Engineer: The target is an aminopeptidase from Streptomyces: MDERLRALGLVEGQRAARDLFAEVTARGLIAPGWLDSEVASRIGELARELYPRVPHRPLPVVRSGPRCMPSGSPGSIDDRAIEPDDMVVADLGPMFAGYGTLFARTAVAGRAPERLRLVDDLPKIFTAVRDAFHAELPMTGRQLYAEAEVLAVKAGWVLSARHAGRLTSMPPPEHADGSRPEAWIGPDNDRPLRRTTDEGRQAHWTLEIHLADEHRGFGGSYTGLLDLA

The starting minibinder is: SEKLSATAEENEENGYIIVEIKKGNIQNVIVFAPTKNKEVNELKKELIDKIKAKGTVEIVSKDVIDLIKISESKDKKEIIKLLKKLIKKVD

Predicted structure:
């Protein structure tokens, strides 16, 4: 029963995040001229409207333009106004962190064809990686990461993060010390993903697809549950 | 093919089919949300009710694939076909 409640919570958190992002899109909240922080605040207000039983959620993280590129870019943490054709990543994970649900989606604040193509490829690659996981029962973290990398390159992108996912129980990346490769979907994890954790709980995973065009300098992310619906 | 079990739950908004390999080891949670298509909604409710009535239903990996297609597909004819197939199988 405990594992059942945990799995249902993860799936419900993801569904709520998905529905919230659909409404963000329908209302046009991601648009040129707004600060990343202002868009985050407006998403927070929308969540209070849609899900009033949880009145105090942490705000989402919104990243536009250069802030969508791998961490370590100078100024990547600074707030900024969304510019035409910016890639915009909305990371709704903080809003649903109570169940460990991570959720991120990418939009383009414009119509630039290659940026729109990256956004269209994100869910396709995500789904193909998830299908590979379901097709091979003893899939390791290293193996699934390699599948994601191959699919990204075949689509003309690079996989722009060192990991393609993590256990749903993991702390946020800024608190991770990198000493537990078995908790990541990455090149150093040689353990099967379908397993019981050292804490005795069933492992559930978040898949995180980060794509970039390094030459043109744009990227995006798509994050959701790997093993659960 | 692995033998799996399915149970069903629902709340005010959604139905859920929970797939386990053994008790407490959850492999999938499939969400049956309301749609604009009345027949799809009625068939989803019927499948949920039949699984609930049985308590636990044995299924195989192919059934899980079909359930995922039902939850993700936009092809109403495919969804209806798969729902009717699964309802008959659960009977």
């Amino acid at each position: 029963m405990d594992e059942r409640l945990r799995a249902l919570g993860l799936v419900e958190g993801q569904r709520a995040a998905r529905d919230l992002f659909a409404e963000v899109t329908a209302r046009g909240l991601i648009a040129p001229g707004w600060l990343d922080s202002e868009v985050a605040s407006r998403i927070g207000e929308l969540a209070r409207e849609l899900y009033p039983r949880v009145p105090h959620r942490p705000l989402p993280v919104v990243r536009s333009g250069p802030r969508c590129m791998p961490s370590g870019s100078p100024g990547s943490i600074d707030d900024r106004a969304i510019e035409p054709d910016d890639m915009v990543v909305a990371d709704l994970g903080p809003m649903f962190a109570g169940y460990g649900t991570l959720f991120a989606r990418t939009a383009v604040a414009g119509r630039a064809p290659e940026r729109l193509r990256l956004v269209d490829d994100l869910p396709k690659i995500f789904t193909a990686v998830r299908d590979a996981f379901h097709a091979e029962l003893p899939m390791t973290g290293r193996q699934l990461y390699a599948e994601a990398e191959v699919l990204a390159v075949k689509a003309g992108w690079v996989l722009s993060a060192r990991h393609a996912g993590r256990l749903t129980s993991m702390p946020p990346p800024e608190h991770a010390d990198g000493s537990r490769p078995e908790a990541w979907i990455g090149p150093d994890n040689d353990r099967p993903l379908r397993r019981t954790t050292d804490e005795g709980r069933q492992a559930h995973w978040t898949l995180e697809i980060h794509l970039a065009d390094e030459h043109r300098g744009f990227g995006g992310s798509y994050t959701g549950l790997l093993d659960l619906a | 093919s692995e033998k799996l079990s399915a149970t069903a739950e629902e709340n005010e908004e959604n139905g859920y089919i929970i797939v386990e390999i053994k008790k407490g080891n959850i492999q999938n949670v499939i969400v049956f949300a309301p749609t604009k298509n009345k027949e799809v909604n009625e068939l989803k409710k019927e499948l949920i009710d039949k699984i609930k009535a049985k308590g636990t239903v044995e299924i195989v990996s192919k059934d899980v694939i079909d359930l995922i297609k039902i939850s993700e597909s936009k092809d109403k004819k495919e969804i209806i076909k798969l729902l009717k197939k699964l309802i008959k199988k659960v009977d």

Analyst: Every structure and outcome here is a model's prediction, not a laboratory measurement.

Engineer: What does replacing the binder's glutamate 12 with aspartate do?

Analyst: Predicted affinity rises, so Asp12 enters the parent sequence. Neither side chain at this loop position keeps hold of the target, so the effect is probably indirect. Elsewhere, binder Asn28 and Ile68 gain contacts with target Ala229, and binder Ile65 with target His134, while binder Thr7 loses its hydrogen bond to target Arg4.

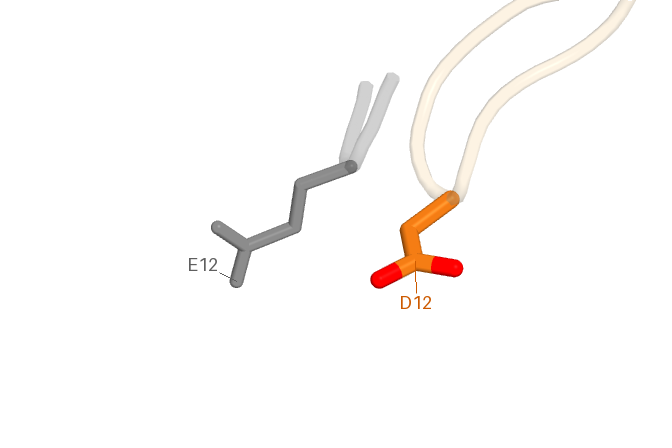
Glutamate 12 to aspartate, with no target residue close enough to draw; close-ups show old side chains gray, new ones orange and target residues blue. Only one of the repeated predictions is pictured each time, with dashes for its possible hydrogen bonds; the text goes by what most predictions agree on, which may be fewer bonds.

Engineer: What about threonine 7 to glutamate, glutamate 20 to leucine and asparagine 25 to phenylalanine together?

Analyst: That variant is a better predicted binder, and all three carry forward. On the binder's first strand, Glu7 forms a salt bridge with target Arg4. On the third, Phe25 rests against target Thr196 and Gln202, where asparagine reached only Gln202. Position 20 has no lasting contact either way. Charge pairing and a broader surface may both help, but the credit can't be divided.

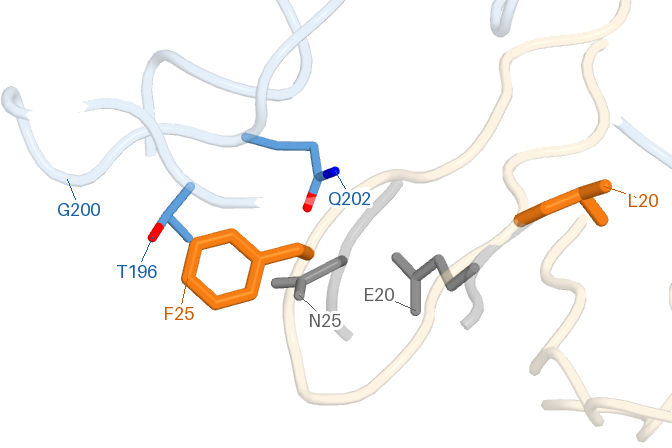
Asparagine 25 to phenylalanine and glutamate 20 to leucine, with target Thr196, Gly200 and Gln202.

Engineer: And valine 19 to serine?

Analyst: This is expected to hurt, so valine stays. On the binder's second strand, Val19 lies against target Arg4. Serine hydrogen-bonds to it instead, and binder Ile26 loses touch with target Glu3. An exposed hydrogen bond, competing with water, may not repay the lost nonpolar packing.

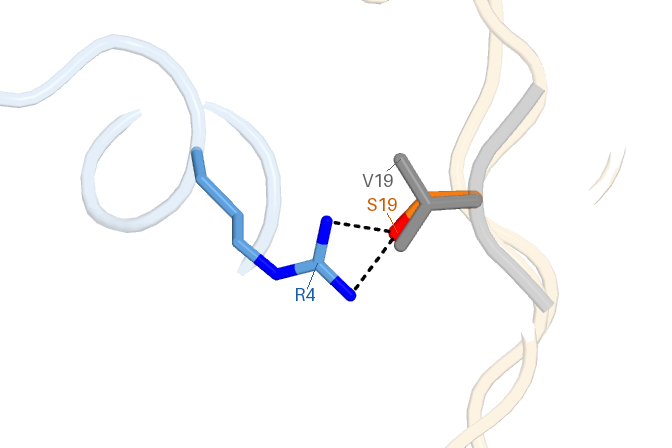
Valine 19 to serine, with target Arg4.

Engineer: How does phenylalanine 25 to tryptophan fare?

Analyst: Predicted affinity falls, and phenylalanine is kept. Tryptophan adds target Arg201 to the contacts with Thr196 and Gln202, and new hydrogen bonds appear elsewhere, but binder Asn28 lets go of target Leu228 and Ala229. The bigger ring may disturb how the strand sits.

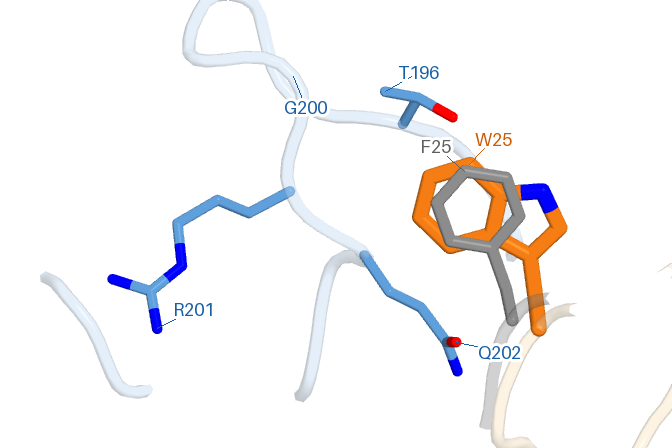
Phenylalanine 25 to tryptophan, with target Thr196, Gly200, Arg201 and Gln202.

Engineer: What happens with glutamine 27 to valine?

Analyst: It is expected to help, and Val27 joins the parent sequence. Glutamine's hydrogen bond to target Arg194 gives way to a backbone-to-backbone bond with target Ala229. The binder resettles: its Lys22 bonds to the backbone of target His134, its Phe25 meets target Arg194 and Arg195, and its Asn28 gives up its earlier contacts with target Asp227, Leu228 and Ala229. Valine is compact and favors strands, which may encourage this arrangement.

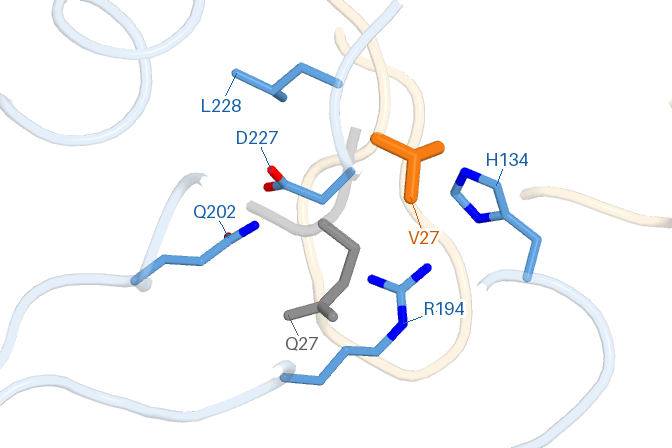
Glutamine 27 to valine, with target His134, Arg194, Gln202, Asp227 and Leu228.

Engineer: And valine 31 to serine?

Analyst: The result is a better predicted binder, so Ser31 is retained. Further along the third strand, valine pressed against target Glu12, whereas serine only grazes Leu8 and Glu12. Binder Ser71 gains a hydrogen bond to target Arg15, though binder Ile26 parts from target Glu3. A small polar group may be a more comfortable neighbor for the glutamate.

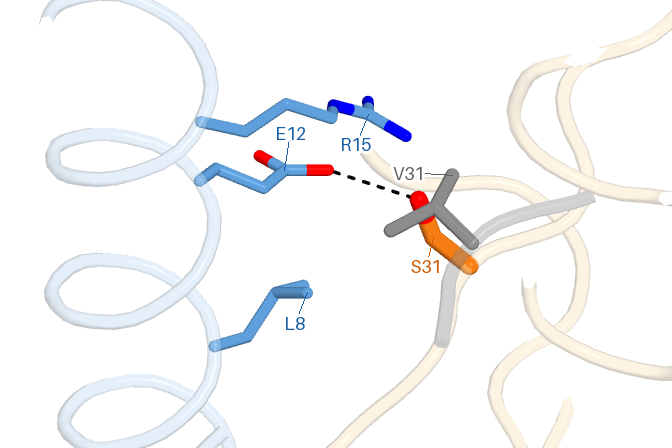
Valine 31 to serine, with target Leu8, Glu12 and Arg15.

Engineer: What does valine 27 to tryptophan do?

Analyst: Predicted affinity falls sharply, and valine remains. Tryptophan leans on target His134 and Arg194, but the backbone bond to target Ala229 disappears, as does binder Lys22's bond to His134. Its bulk seems to cost more in hydrogen bonds than it returns in packing.

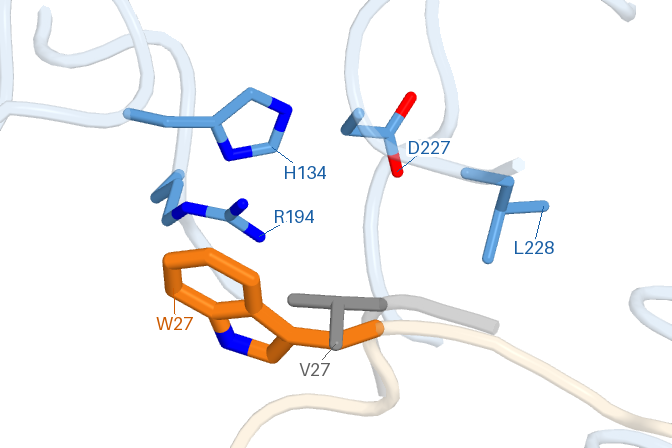
Valine 27 to tryptophan, with target His134, Arg194, Asp227 and Leu228.

Engineer: How about lysine 23 to glutamate?

Analyst: That makes a much poorer predicted binder, so it is dropped. Lys23, in a binder loop, forms a salt bridge with target Glu136 despite the positive Arg194 nearby. Glutamate finds no lasting partner, and the binder moves. Its Lys22 releases target His134, its Phe25 leaves target Arg194 and Arg195, and its Asn28 regains its earlier contacts. The salt bridge apparently matters more than the repulsion.

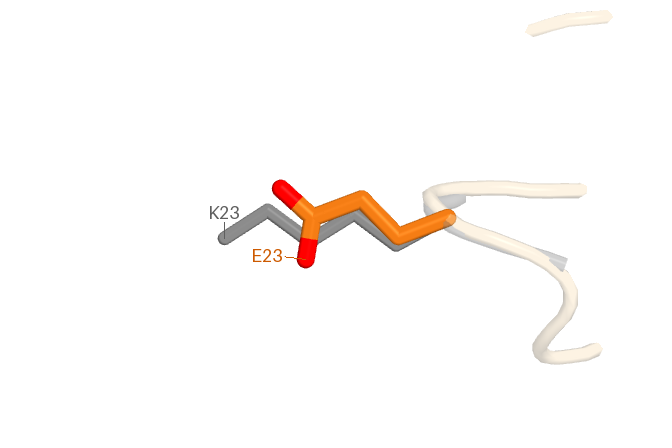
Lysine 23 to glutamate, with the old binder overlaid on the new pose and no target residue close enough to draw.

Engineer: What about phenylalanine 25 to methionine?

Analyst: It is expected to hurt badly, and the parent sequence stands. The ring touched target Arg194, Arg195 and Gln202, while methionine keeps only Gln202. The binder repositions, losing the hydrogen bonds from its Lys22, Val27 and Ser71. A flexible chain probably can't stand in for a flat aromatic face against arginines.

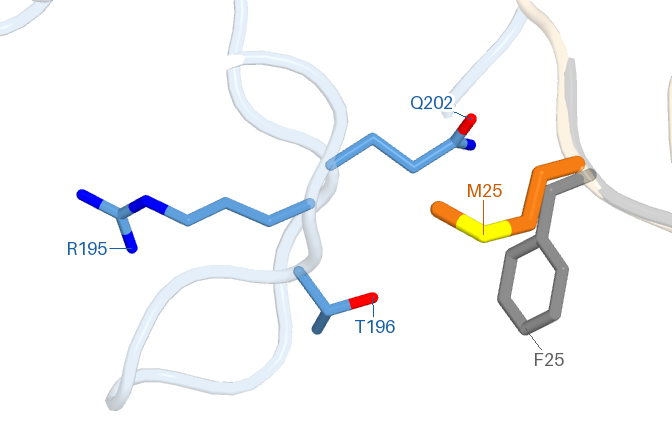
Phenylalanine 25 to methionine, with the old binder overlaid on the new pose and target Arg195, Thr196 and Gln202.

Engineer: And phenylalanine 25 to leucine?

Analyst: Predicted affinity drops steeply, so this isn't kept. Leucine also reaches only target Gln202. The binder moves and the same hydrogen bonds break, although its Val27 backbone finds target Arg194. Hydrophobicity alone appears insufficient here.

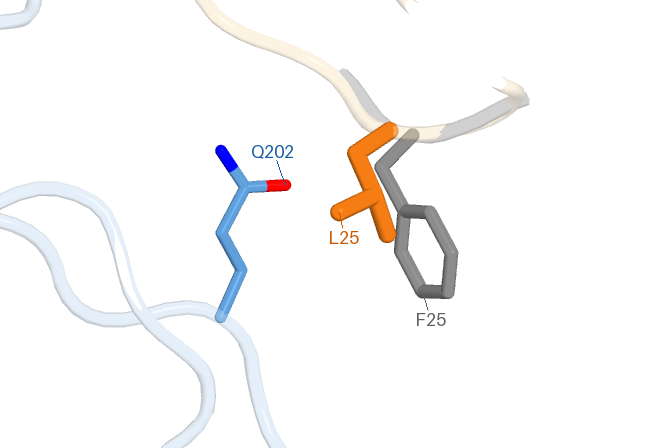
Phenylalanine 25 to leucine, with the old binder overlaid on the new pose and target Gln202.

Engineer: How does phenylalanine 25 to tyrosine compare?

Analyst: Predicted affinity is about level, and Phe25 stays. Tyrosine holds target Arg194 and Gln202, though not Arg195. With the other variants here, that suggests a preference for a single aromatic ring.

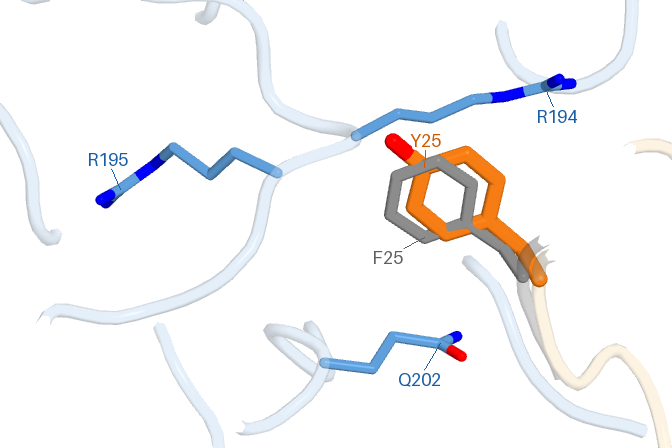
Phenylalanine 25 to tyrosine, with target Arg194, Arg195 and Gln202.

Engineer: What does glutamate 2 to aspartate do?

Analyst: It makes little predicted difference, so the replacement isn't adopted. Neither residue engages the target consistently from this loop. Binder Lys22 loses its bond to target His134 without evident cost, so that bond alone may not be essential.

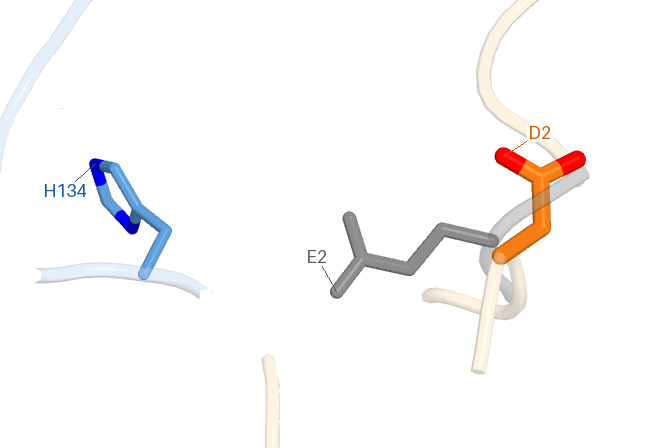
Glutamate 2 to aspartate, with target His134.

Engineer: And isoleucine 26 to proline?

Analyst: This is a far poorer predicted binder, and isoleucine stays. Ile26 sits against target Arg4 and hydrogen-bonds through its backbone to target Gln202. The variant can't be placed reliably, so its contacts are unknown. Proline lacks a backbone amide hydrogen and tends to disrupt strands, a plausible cause.

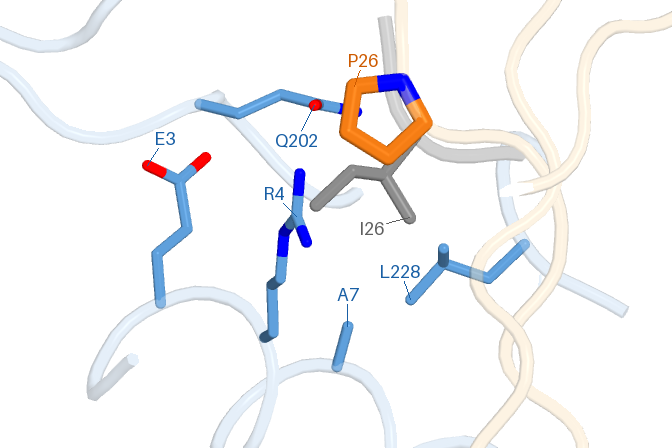
Isoleucine 26 to proline, overlaid on the earlier design's pose, with target Glu3, Arg4, Ala7, Gln202 and Leu228.

Engineer: What about glutamate 9 to aspartate?

Analyst: Predicted affinity hardly changes, and Glu9 remains. Both acids form a salt bridge from the binder's first strand to target Arg4, so the shorter reach seems to be enough.

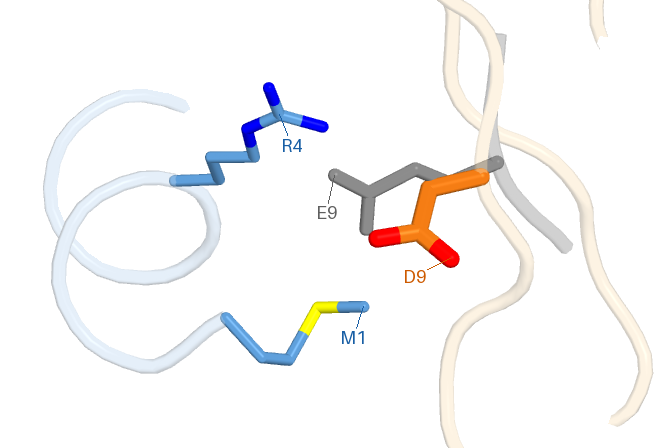
Glutamate 9 to aspartate, with target Met1 and Arg4.

Engineer: How does lysine 22 to glutamate fare?

Analyst: Predicted affinity falls a long way, so lysine is kept. From the second strand, Lys22 bonded to the backbone of target His134, close to the positive Arg194. Glutamate can't donate that bond and only brushes Arg194. The binder shifts, its Phe25 leaving target Arg194 and Arg195 and its Ile26 losing the bond to target Gln202. That wider rearrangement probably explains the size of the loss.

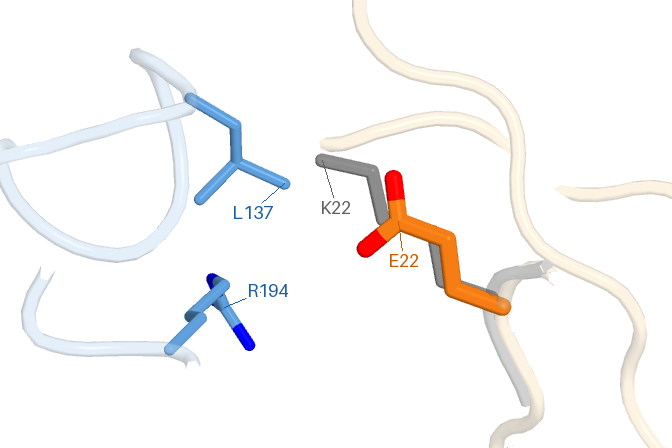
Lysine 22 to glutamate, with the old binder overlaid on the new pose and target Leu137 and Arg194.

Engineer: Which design comes out best?

Analyst: The one carrying Glu7, Asp12, Leu20, Phe25, Val27 and Ser31. It is a far better predicted binder than the start, with a confidently modelled interface.

Its sequence is: SEKLSAEAEENDENGYIIVLIKKGFIVNVISFAPTKNKEVNELKKELIDKIKAKGTVEIVSKDVIDLIKISESKDKKEIIKLLKKLIKKVD

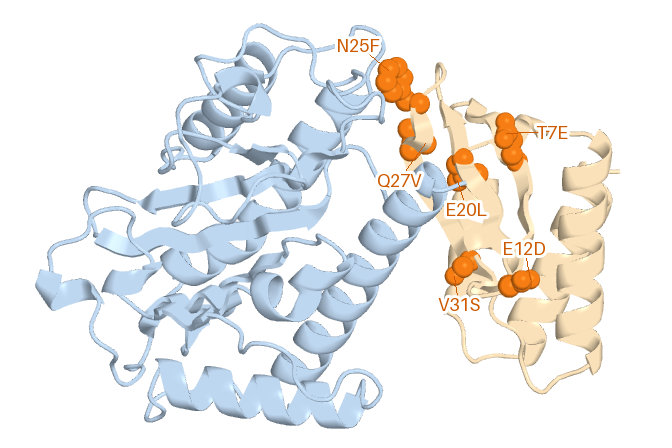
The final complex, with the target pale blue, the binder pale orange and side chains that differ from the start as orange spheres.

Engineer: What does this target want from a binder?

Analyst: The predictions favor an interface built around the binder's third strand. That means phenylalanine or tyrosine at 25 against target Arg194 and Gln202, isoleucine at 26 with its backbone bonded to target Gln202, compact valine at 27 pairing with the backbone of target Ala229, and serine over valine at 31. Binder Lys22 and Lys23 are favored for reaching target His134 and Glu136.

Target Arg4 is met by acids at binder positions 7 and 9 and by nonpolar Val19. Binder Val29 covers target Ala7 and Leu8, while binder Ser71 and Glu72 engage target Arg15 and Arg18, though those three binder positions go untested.

The predictions argue against glutamate at 22 or 23, tryptophan at 25 or 27, methionine or leucine at 25, proline at 26 and serine at 19.